# An antibody Fv against the carrier domain of gramicidin S synthase 1

Let's begin with a tyrosine. It sits at the end of a helix, between a serine and a glutamine, and it is the only aromatic ring of its kind in the site we'll be looking at. It belongs to our target, the carrier domain of gramicidin S synthase 1 from Brevibacillus brevis.

Here is the target: APRNEIEETLVTIWQDVLGIEKIGIKDNFYALGGDSIKAIQVAARLHSYQLKLETKDLLKYPTIDQLVHYIKDSK

And here is the starting antibody Fv: VH: QVQLQQSGPELVRPGVSVKISCKGSGHTSSKTLHHWVRQSHVKSLEWIGVINMYLENENYNQRFKGKATMTVDKSSSTAYLELARLTSEDSAIYYCSRPRSATSIYLDYWGQGTTLTVSS VL: DIMLTQSPLSLPVSLGDQASISCRSSQGIDILLGYSGLEWYLQKPGQSPKLLIYKISNRDSGVPDRFSGSGSGTDFILKISRVEAEDLGVYYCFQIVNDSRTFGGGTKLEIK

Predicted structure:
């Protein structure tokens, strides 16, 4: 379950892009059916929330838990 | 339920700076995004920019770069808009706005507005 | 920059009339790059703006069903099926594309 607002945003975006209702914060984006096109869609959606992420970051940090940590550290 | 309280009206001379505040109260649904919008008789509504309160990164309308500076105070849930080198063209009502939730990007909650009058 | 042009600038009506307000975008919305969708806001006299419609056609909570939004590409319409006194004010369309955010110039709905 999401623990903060950044997690909530990522869960919502992944649900929409991947078409999956249940998303855990330790689930792997690519194991859930993510690909490079879907990663571009996720990155584009995040810019509207002022959450800057490049698609290469999703390759390095493929879970929501890892992405939240990365986003908070790189601010 | 959620109230955005802005600082009071300002009457200032040209050339000075002013800082407007916007504080959330009640059950604030999002603490991450804060928008600023101004309304003048000439230009109507203009989006000034958005700041992420937690990450403190900003995105400005290009027309307001160098004029507007957005900052935040995380501990008090307060956003600030500073306007520099004021002219009579900056006279307007300035609004803050926040989304209702972490998953909203819409201008859901609005402050009451702060009237700025720059005398000439 | 994306421009939003609203028409008419002023729309005089009688209570009970149907009203239509147009918003035209200078460029088509590219939904493949992220969120897209036109929003409509109403500003009643002496009040802050309030969200009416999001994602082109979805009514915000508490918005009466006499309000409907439609459109695609560059052309968008807000319709009010039977205008009531509480509907008077200025209507603004608003667009988010990538990082860009733009208001239309407004349409004043007023009594003849």
């Amino acid at each position: 379950a999401p623990r903060n607002e950044i997690e909530e945003t990522l869960v919502t975006i992944w649900q929409d892009v991947l078409g999956i209702e249940k998303i855990g914060i330790k689930d792997n984006f690519y194991a859930l059916g993510g690909d490079s096109i879907k990663a571009i869609q996720v990155a584009a959606r995040l810019h509207s929330y002022q959450l800057k992420l490049e698609t290469k970051d999703l390759l390095k940090y493929p879970t929501i838990d890892q992405l939240v940590h990365y986003i908070k550290d790189s601010k | 339920q959620v109230q955005l309280q802005q600082s009071g009206p300002e009457l200032v001379r040209p050339g000075v700076s002013v800082k407007i505040s916007c504080k959330g109260s009640g059950h604030t649904s999002s603490k991450t995004l804060h928008h600023w919008v101004r309304q003048s008789h000439v230009k109507s509504l203009e989006w000034i920019g958005v700041i992420n309160m937690y990450l403190e990164n900003e995105n400005y309308n290009q027309r307001f770069k160098g004029k507007a500076t957005m900052t935040v105070d995380k501990s008090s849930s307060t956003a600030y808009l500073e306007l520099a080198r004021l002219t009579s063209e900056d006279s307007a009502i300035y609004y803050c706005s926040r989304p209702r939730s972490a998953t909203s990007i819409y201008l859901d909650y609005w402050g009451q507005g702060t009237t700025l009058t720059v005398s000439s | 920059d994306i421009m939003l042009t609203q028409s008419p600038l002023s729309l005089p009506v009688s209570l009970g009339d149907q009203a239509s307000i147009s918003c035209r975008s200078s460029q088509g919305i590219d939904i493949l790059l992220g969120y897209s969708g036109l929003e409509w806001y109403l500003q009643k006299p002496g009040q802050s703006p309030k969200l009416l419609i999001y994602k082109i056609s979805n009514r915000d909570s508490g918005v009466p069903d006499r309000f409907s939004g439609s459109g695609s590409g560059t052309d968008f319409i807000l319709k009010i099926s039977r205008v009531e006194a509480e509907d008077l004010g200025v209507y603004y369309c608003f667009q988010i594309v990538n990082d860009s955010r733009t208001f239309g110039g407004g349409t004043k709905l007023e009594i003849k």

Every structure and effect you'll hear about was computed, and none was confirmed by experiment. Residues are numbered sequentially along each chain. Antibody residues are labelled heavy-chain or light-chain, and the rest are the target's. Each mutant was compared with the parent, meaning the best design up to that point.

## Heavy-chain N52D

Binding was evaluated for heavy-chain N52D, which was predicted to hurt it badly. In CDR-H2, heavy-chain Asn52 had only grazed our tyrosine, Tyr49, and the loop residues Gln50 and Leu51. With aspartate there, the complex could not be modelled reliably. The two side chains are nearly the same shape, so the likely trouble was a negative charge against an uncharged patch.

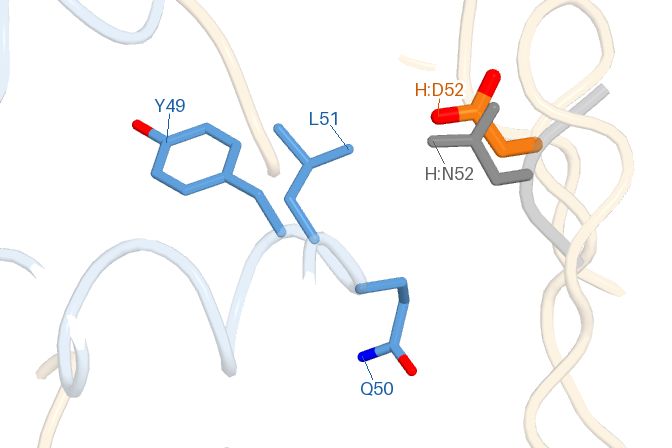
Heavy-chain N52D beside Tyr49, Gln50 and Leu51, with the old side chain gray, the new one orange and the target's residues blue. These views use one predicted model apiece and draw its polar contacts as dashes; the text follows the consensus of the predictions, so the two can differ.

## Heavy-chain V50N

Here heavy-chain V50N lowered predicted binding. Heavy-chain Val50, also in CDR-H2, had rested against Gln50, and the mutant found no dependable arrangement on the target. Glutamine has a polar tip but a hydrocarbon stem, which may favor a nonpolar neighbor.

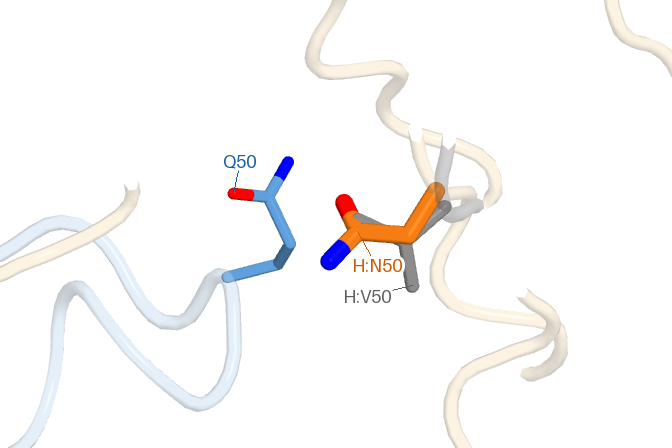
Heavy-chain V50N beside Gln50.

## Heavy-chain T103Y

The thing to know about heavy-chain T103Y is that it weakened the modelled interaction. Heavy-chain Thr103, in CDR-H3, had leaned on Thr12 while its backbone hydrogen-bonded to Tyr49. The mutant's placement was uncertain, perhaps because the ring was too large for that spot.

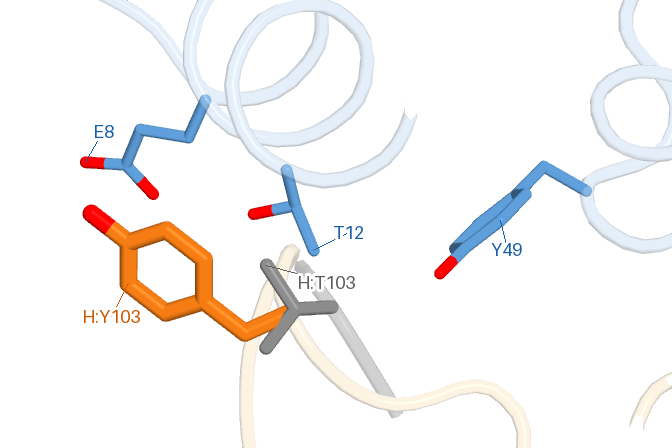
Heavy-chain T103Y with Glu8, Thr12 and Tyr49.

## Light-chain G34Q

With light-chain G34Q installed, the Fv was predicted to be about an equivalent binder. The glycine, in CDR-L1, had just brushed Arg45, and the glutamine made no lasting contact. Apparently there was little to lose, and we kept the parent.

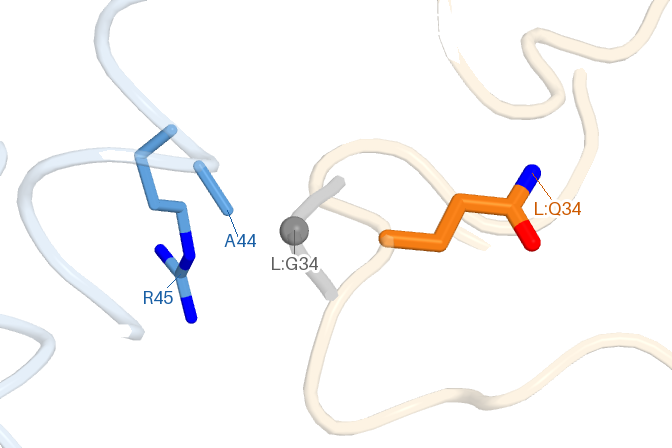
Light-chain G34Q near Ala44 and Arg45.

## Heavy-chain V50T/T103S and light-chain D99R

Binding was evaluated for heavy-chain V50T/T103S with light-chain D99R, which together hurt it in the prediction. The first replacement put a hydroxyl in the side chain facing Gln50, and the second removed a methyl beside Thr12. The third reversed the charge of a CDR-L3 aspartate that had formed a salt bridge with Lys52. No trustworthy complex emerged, and we cannot single out a cause.

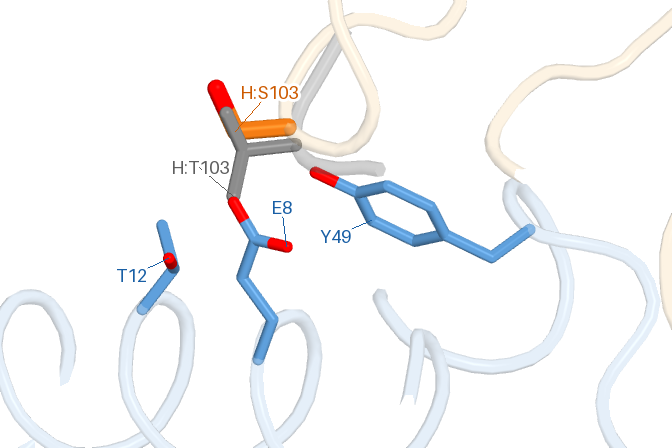
Heavy-chain T103S with Glu8, Thr12 and Tyr49.

## Heavy-chain L33V

Here heavy-chain L33V sharply lowered predicted binding. Heavy-chain Leu33, in CDR-H1, had lain against both Tyr49 and Gln50, and the mutant could not be positioned with confidence. Notice that valine is hydrophobic too. It is shorter and branches closer to the backbone, which suggests that reach and shape mattered.

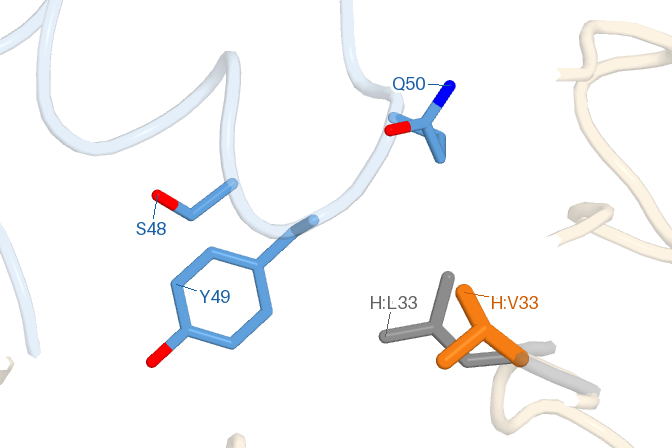
Heavy-chain L33V, laid onto the earlier design's pose, with Ser48, Tyr49 and Gln50.

## Heavy-chain S29N

The thing to know about heavy-chain S29N is that it left the modelled interaction essentially alone. This CDR-H1 serine had only skimmed Glu5, and the asparagine held no consistent contact, as you might expect at the rim of an interface. The parent stayed.

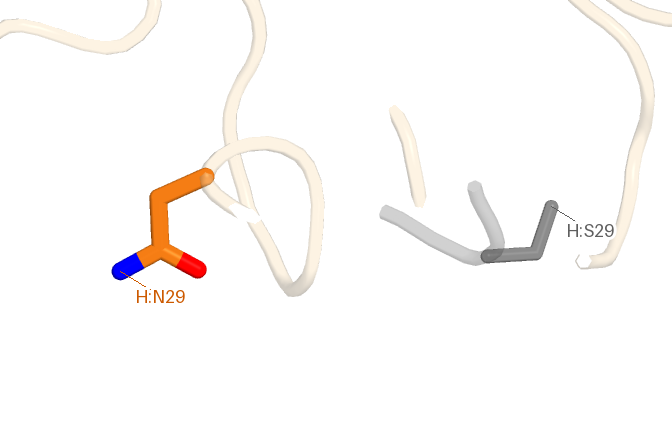
Heavy-chain S29N, with the old binder laid onto the new pose and no target residue close enough to draw.

## Light-chain L32S

With light-chain L32S installed, predicted binding was much the same. Leucine and serine alike only grazed Gln41 from CDR-L1. Elsewhere, the salt bridge from light-chain Asp99 to Lys52 disappeared, hinting that it contributed little. We were still on the starting design.

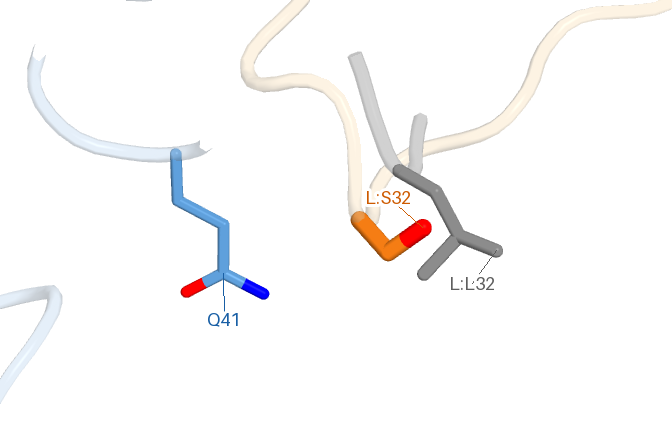
Light-chain L32S near Gln41.

## Heavy-chain A102V and light-chain I29L/Y35F

Binding was evaluated for heavy-chain A102V with light-chain I29L/Y35F, which helped it in the prediction, and this mutant became the parent. In CDR-H3, heavy-chain Ala102 had touched Glu5 and Glu8, with a backbone hydrogen bond to Thr9. The valine kept only the Glu5 contact. In CDR-L1, light-chain position 29 had no stable contact before or after, and position 35 lost its faint touch on Arg45.

The new contacts came elsewhere. Light-chain Leu33 settled against Ile40, and light-chain Lys55 formed a salt bridge with Asp16. Meanwhile heavy-chain Tyr54 left Lys72, and light-chain Asp99 left Lys52. The Fv may have shifted into a better fit, but no single replacement can take the credit.

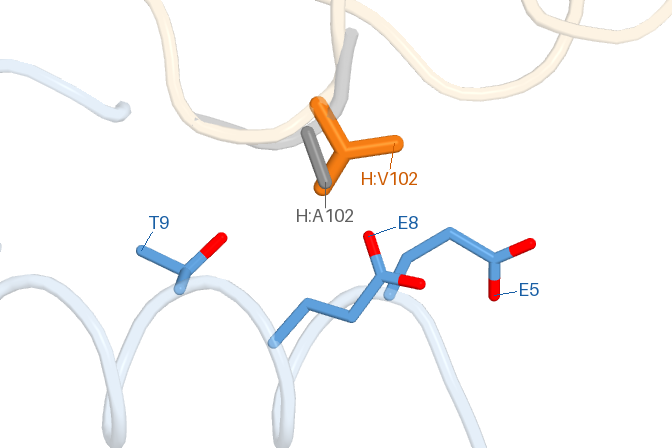
Heavy-chain A102V with Glu5, Glu8 and Thr9.

## Light-chain R101W

Here light-chain R101W lowered predicted binding. The arginine, in CDR-L3, had hydrogen-bonded to the backbone of Ser48, whereas the tryptophan simply lay against that residue. Light-chain Ser36 and Asn98 gained hydrogen bonds to Ser48, and the salt bridge to Asp16 was lost. Backbone carbonyls near the end of a helix often need a donor, and arginine was plausibly well suited to that job.

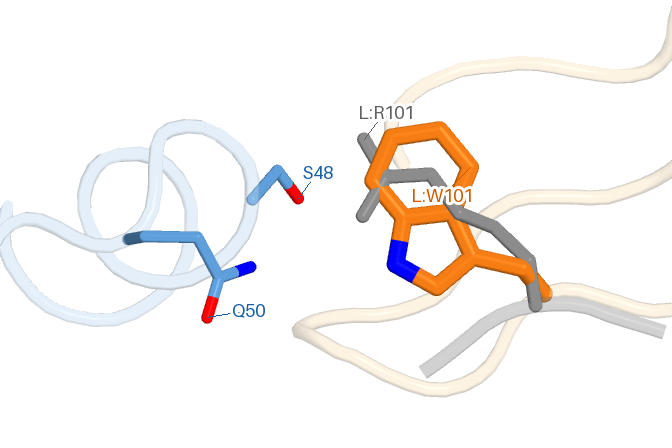
Light-chain R101W with Ser48 and Gln50.

## Heavy-chain I105L

The thing to know about heavy-chain I105L is that it strengthened the modelled interaction, giving us a new parent. Both side chains sat against Ser48 and Tyr49 from CDR-H3. Light-chain Ser36 and Asn98 gained hydrogen bonds to Ser48, including a backbone-to-backbone bond from the asparagine, while the Asp16 salt bridge went.

Much the same shifts had accompanied the tryptophan, so they cannot be the whole explanation. Perhaps leucine's branching fitted the helix end better while light-chain Arg101 stayed in place.

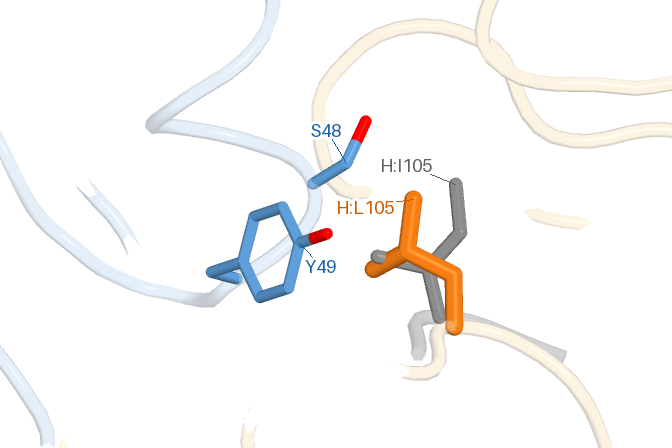
Heavy-chain I105L against Ser48 and Tyr49.

## Heavy-chain V50N on the current parent

With heavy-chain V50N installed in this background, the Fv was predicted to be an inferior binder. This time we could see the contacts: where valine had pressed on Gln50, asparagine hardly reached it. Heavy-chain Asn59 picked up contact with Gln50 and the Asp16 salt bridge returned, while light-chain Asp99 lost its contact with His47. The same result in two backgrounds suggests that valine's nonpolar fit mattered.

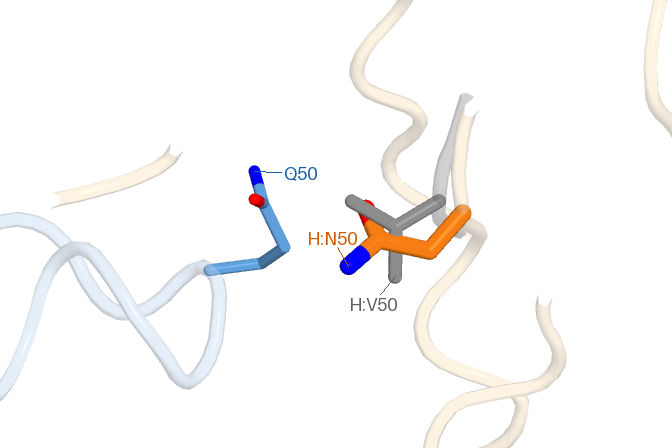
Heavy-chain V50N beside Gln50.

## Heavy-chain N52L

Here heavy-chain N52L raised predicted binding, and it was carried forward. In this parent, the asparagine had hydrogen-bonded to the backbone of Tyr49. Leucine gave that up and nestled against Gln50 and Leu51, while heavy-chain Tyr54 gained packing against Ile6. Now recall the aspartate. Both results fit a patch that favors hydrophobic surface and resists a negative charge.

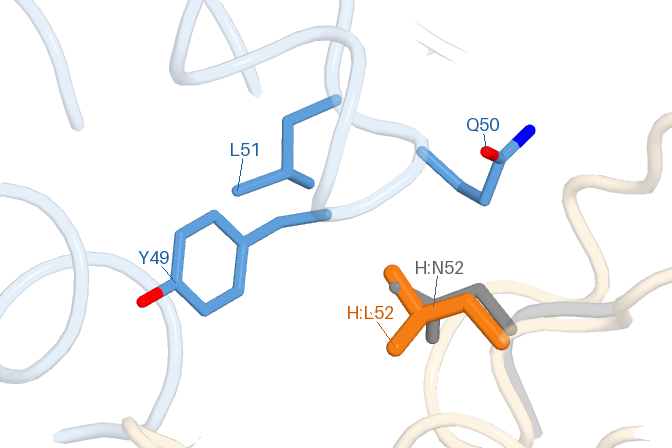
Heavy-chain N52L with Tyr49, Gln50 and Leu51.

## Heavy-chain Y54F/S104N and light-chain G34S

The thing to know about heavy-chain Y54F/S104N with light-chain G34S is that the combination weakened the modelled interaction. In CDR-H2, the phenylalanine covered Glu5 and Ile6 as the tyrosine had. Heavy-chain position 104, in CDR-H3, only skimmed Tyr49 either way. Light-chain position 34 lost its faint contact with Ala44 and Ser48, and heavy-chain Lys31 actually gained a salt bridge to Glu5. These contacts don't explain the decline.

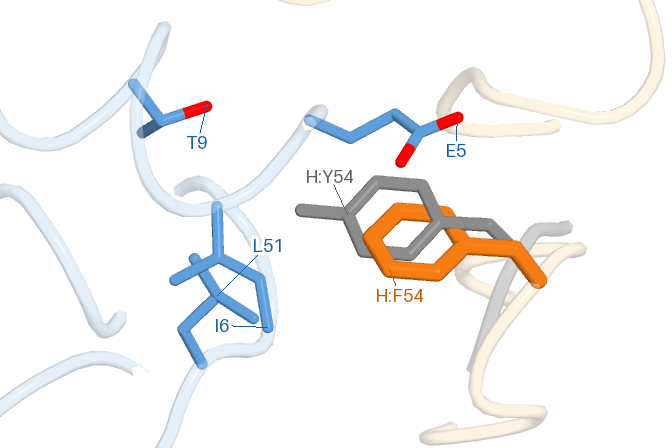
Heavy-chain Y54F with Glu5, Ile6, Thr9 and Leu51.

## Light-chain L32I

With light-chain L32I installed, the Fv was expected to bind about equally well, so the parent stood. Neither side chain kept hold of the target. As with the earlier serine, the position seemed too peripheral to matter.

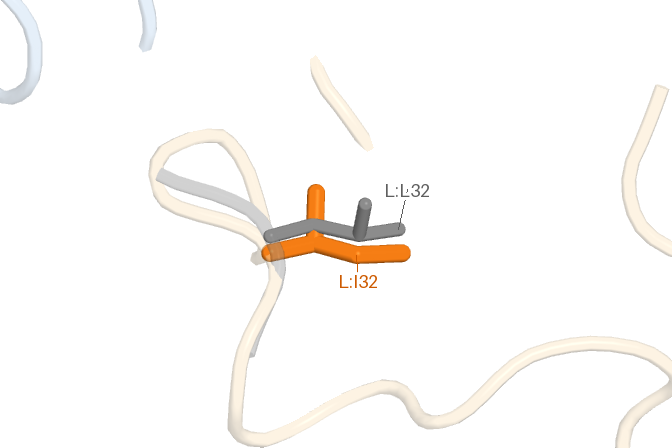
Light-chain L32I, with no target residue close enough to draw.

## Light-chain L33I/I96T/R101L

Binding was evaluated for light-chain L33I/I96T/R101L, which was predicted to hurt it severely. Light-chain Leu33 had rested on Ile40 and Gln41, Ile96 of the same chain's CDR-L3 had grazed Ser48, and light-chain Arg101 had bonded to the Ser48 backbone. The mutant gave no reliable complex. Leucine cannot supply that hydrogen bond, which fits the tryptophan result, but either of the other replacements could have contributed.

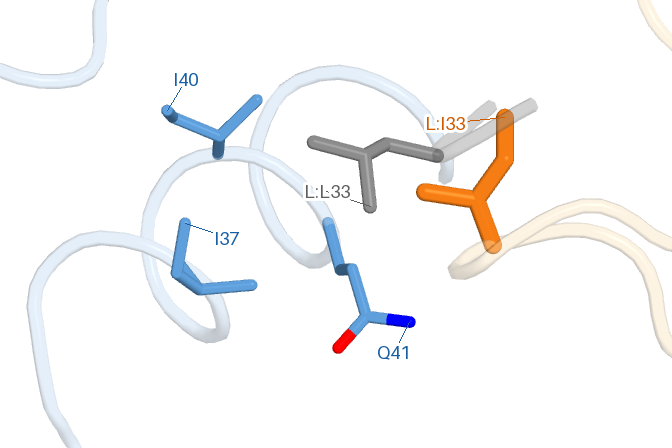
Light-chain L33I, laid onto the earlier design's pose, with Ile37, Ile40 and Gln41.

## The final design

The best design carried heavy-chain N52L/A102V/I105L and light-chain I29L/Y35F. It was predicted to bind far better than the start, with a confidently modelled interface.

Here is its sequence: VH: QVQLQQSGPELVRPGVSVKISCKGSGHTSSKTLHHWVRQSHVKSLEWIGVILMYLENENYNQRFKGKATMTVDKSSSTAYLELARLTSEDSAIYYCSRPRSVTSLYLDYWGQGTTLTVSS VL: DIMLTQSPLSLPVSLGDQASISCRSSQGLDILLGFSGLEWYLQKPGQSPKLLIYKISNRDSGVPDRFSGSGSGTDFILKISRVEAEDLGVYYCFQIVNDSRTFGGGTKLEIK

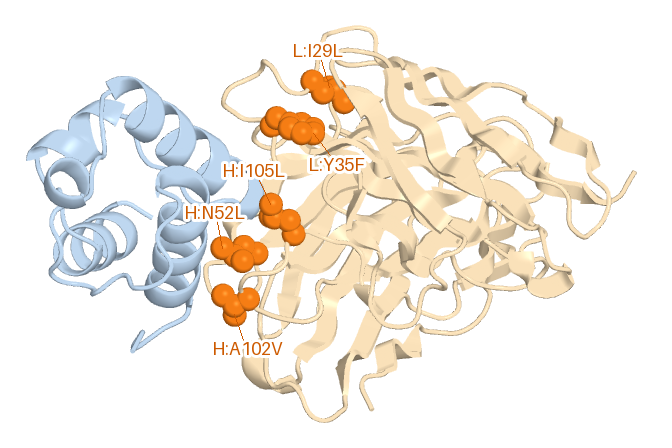
The whole final complex, with the target pale blue, the binder pale orange and the side chains that differ from the start as orange spheres.

## What this target wants

So we come back to the tyrosine. The predictions favored surrounding the stretch from Ser48 to Leu51, with Tyr49 and Gln50 in the middle, with well-fitted aliphatic side chains: leucine at heavy-chain 33, 52 and 105, and valine at heavy-chain 50. They also favored a compact threonine at heavy-chain 103, its backbone bonded to Tyr49.

On the light-chain side, the predictions favored hydrogen bonding to Ser48, supplied by light-chain Arg101, Ser36 and Asn98. Around that core, heavy-chain Tyr54 covered Glu5 and Ile6, heavy-chain Val102 met Glu5, and light-chain Leu33 covered Ile40 and Gln41, though none was tested alone. Salt bridges came and went without tracking the outcome, and lone replacements at heavy-chain 29 and light-chain 32 and 34 made little difference.

On the modelled evidence, avoid a negative charge at heavy-chain 52, a polar side chain at heavy-chain 50, a shorter one at heavy-chain 33, a bulky ring at heavy-chain 103, and trading light-chain Arg101 for a hydrophobic residue.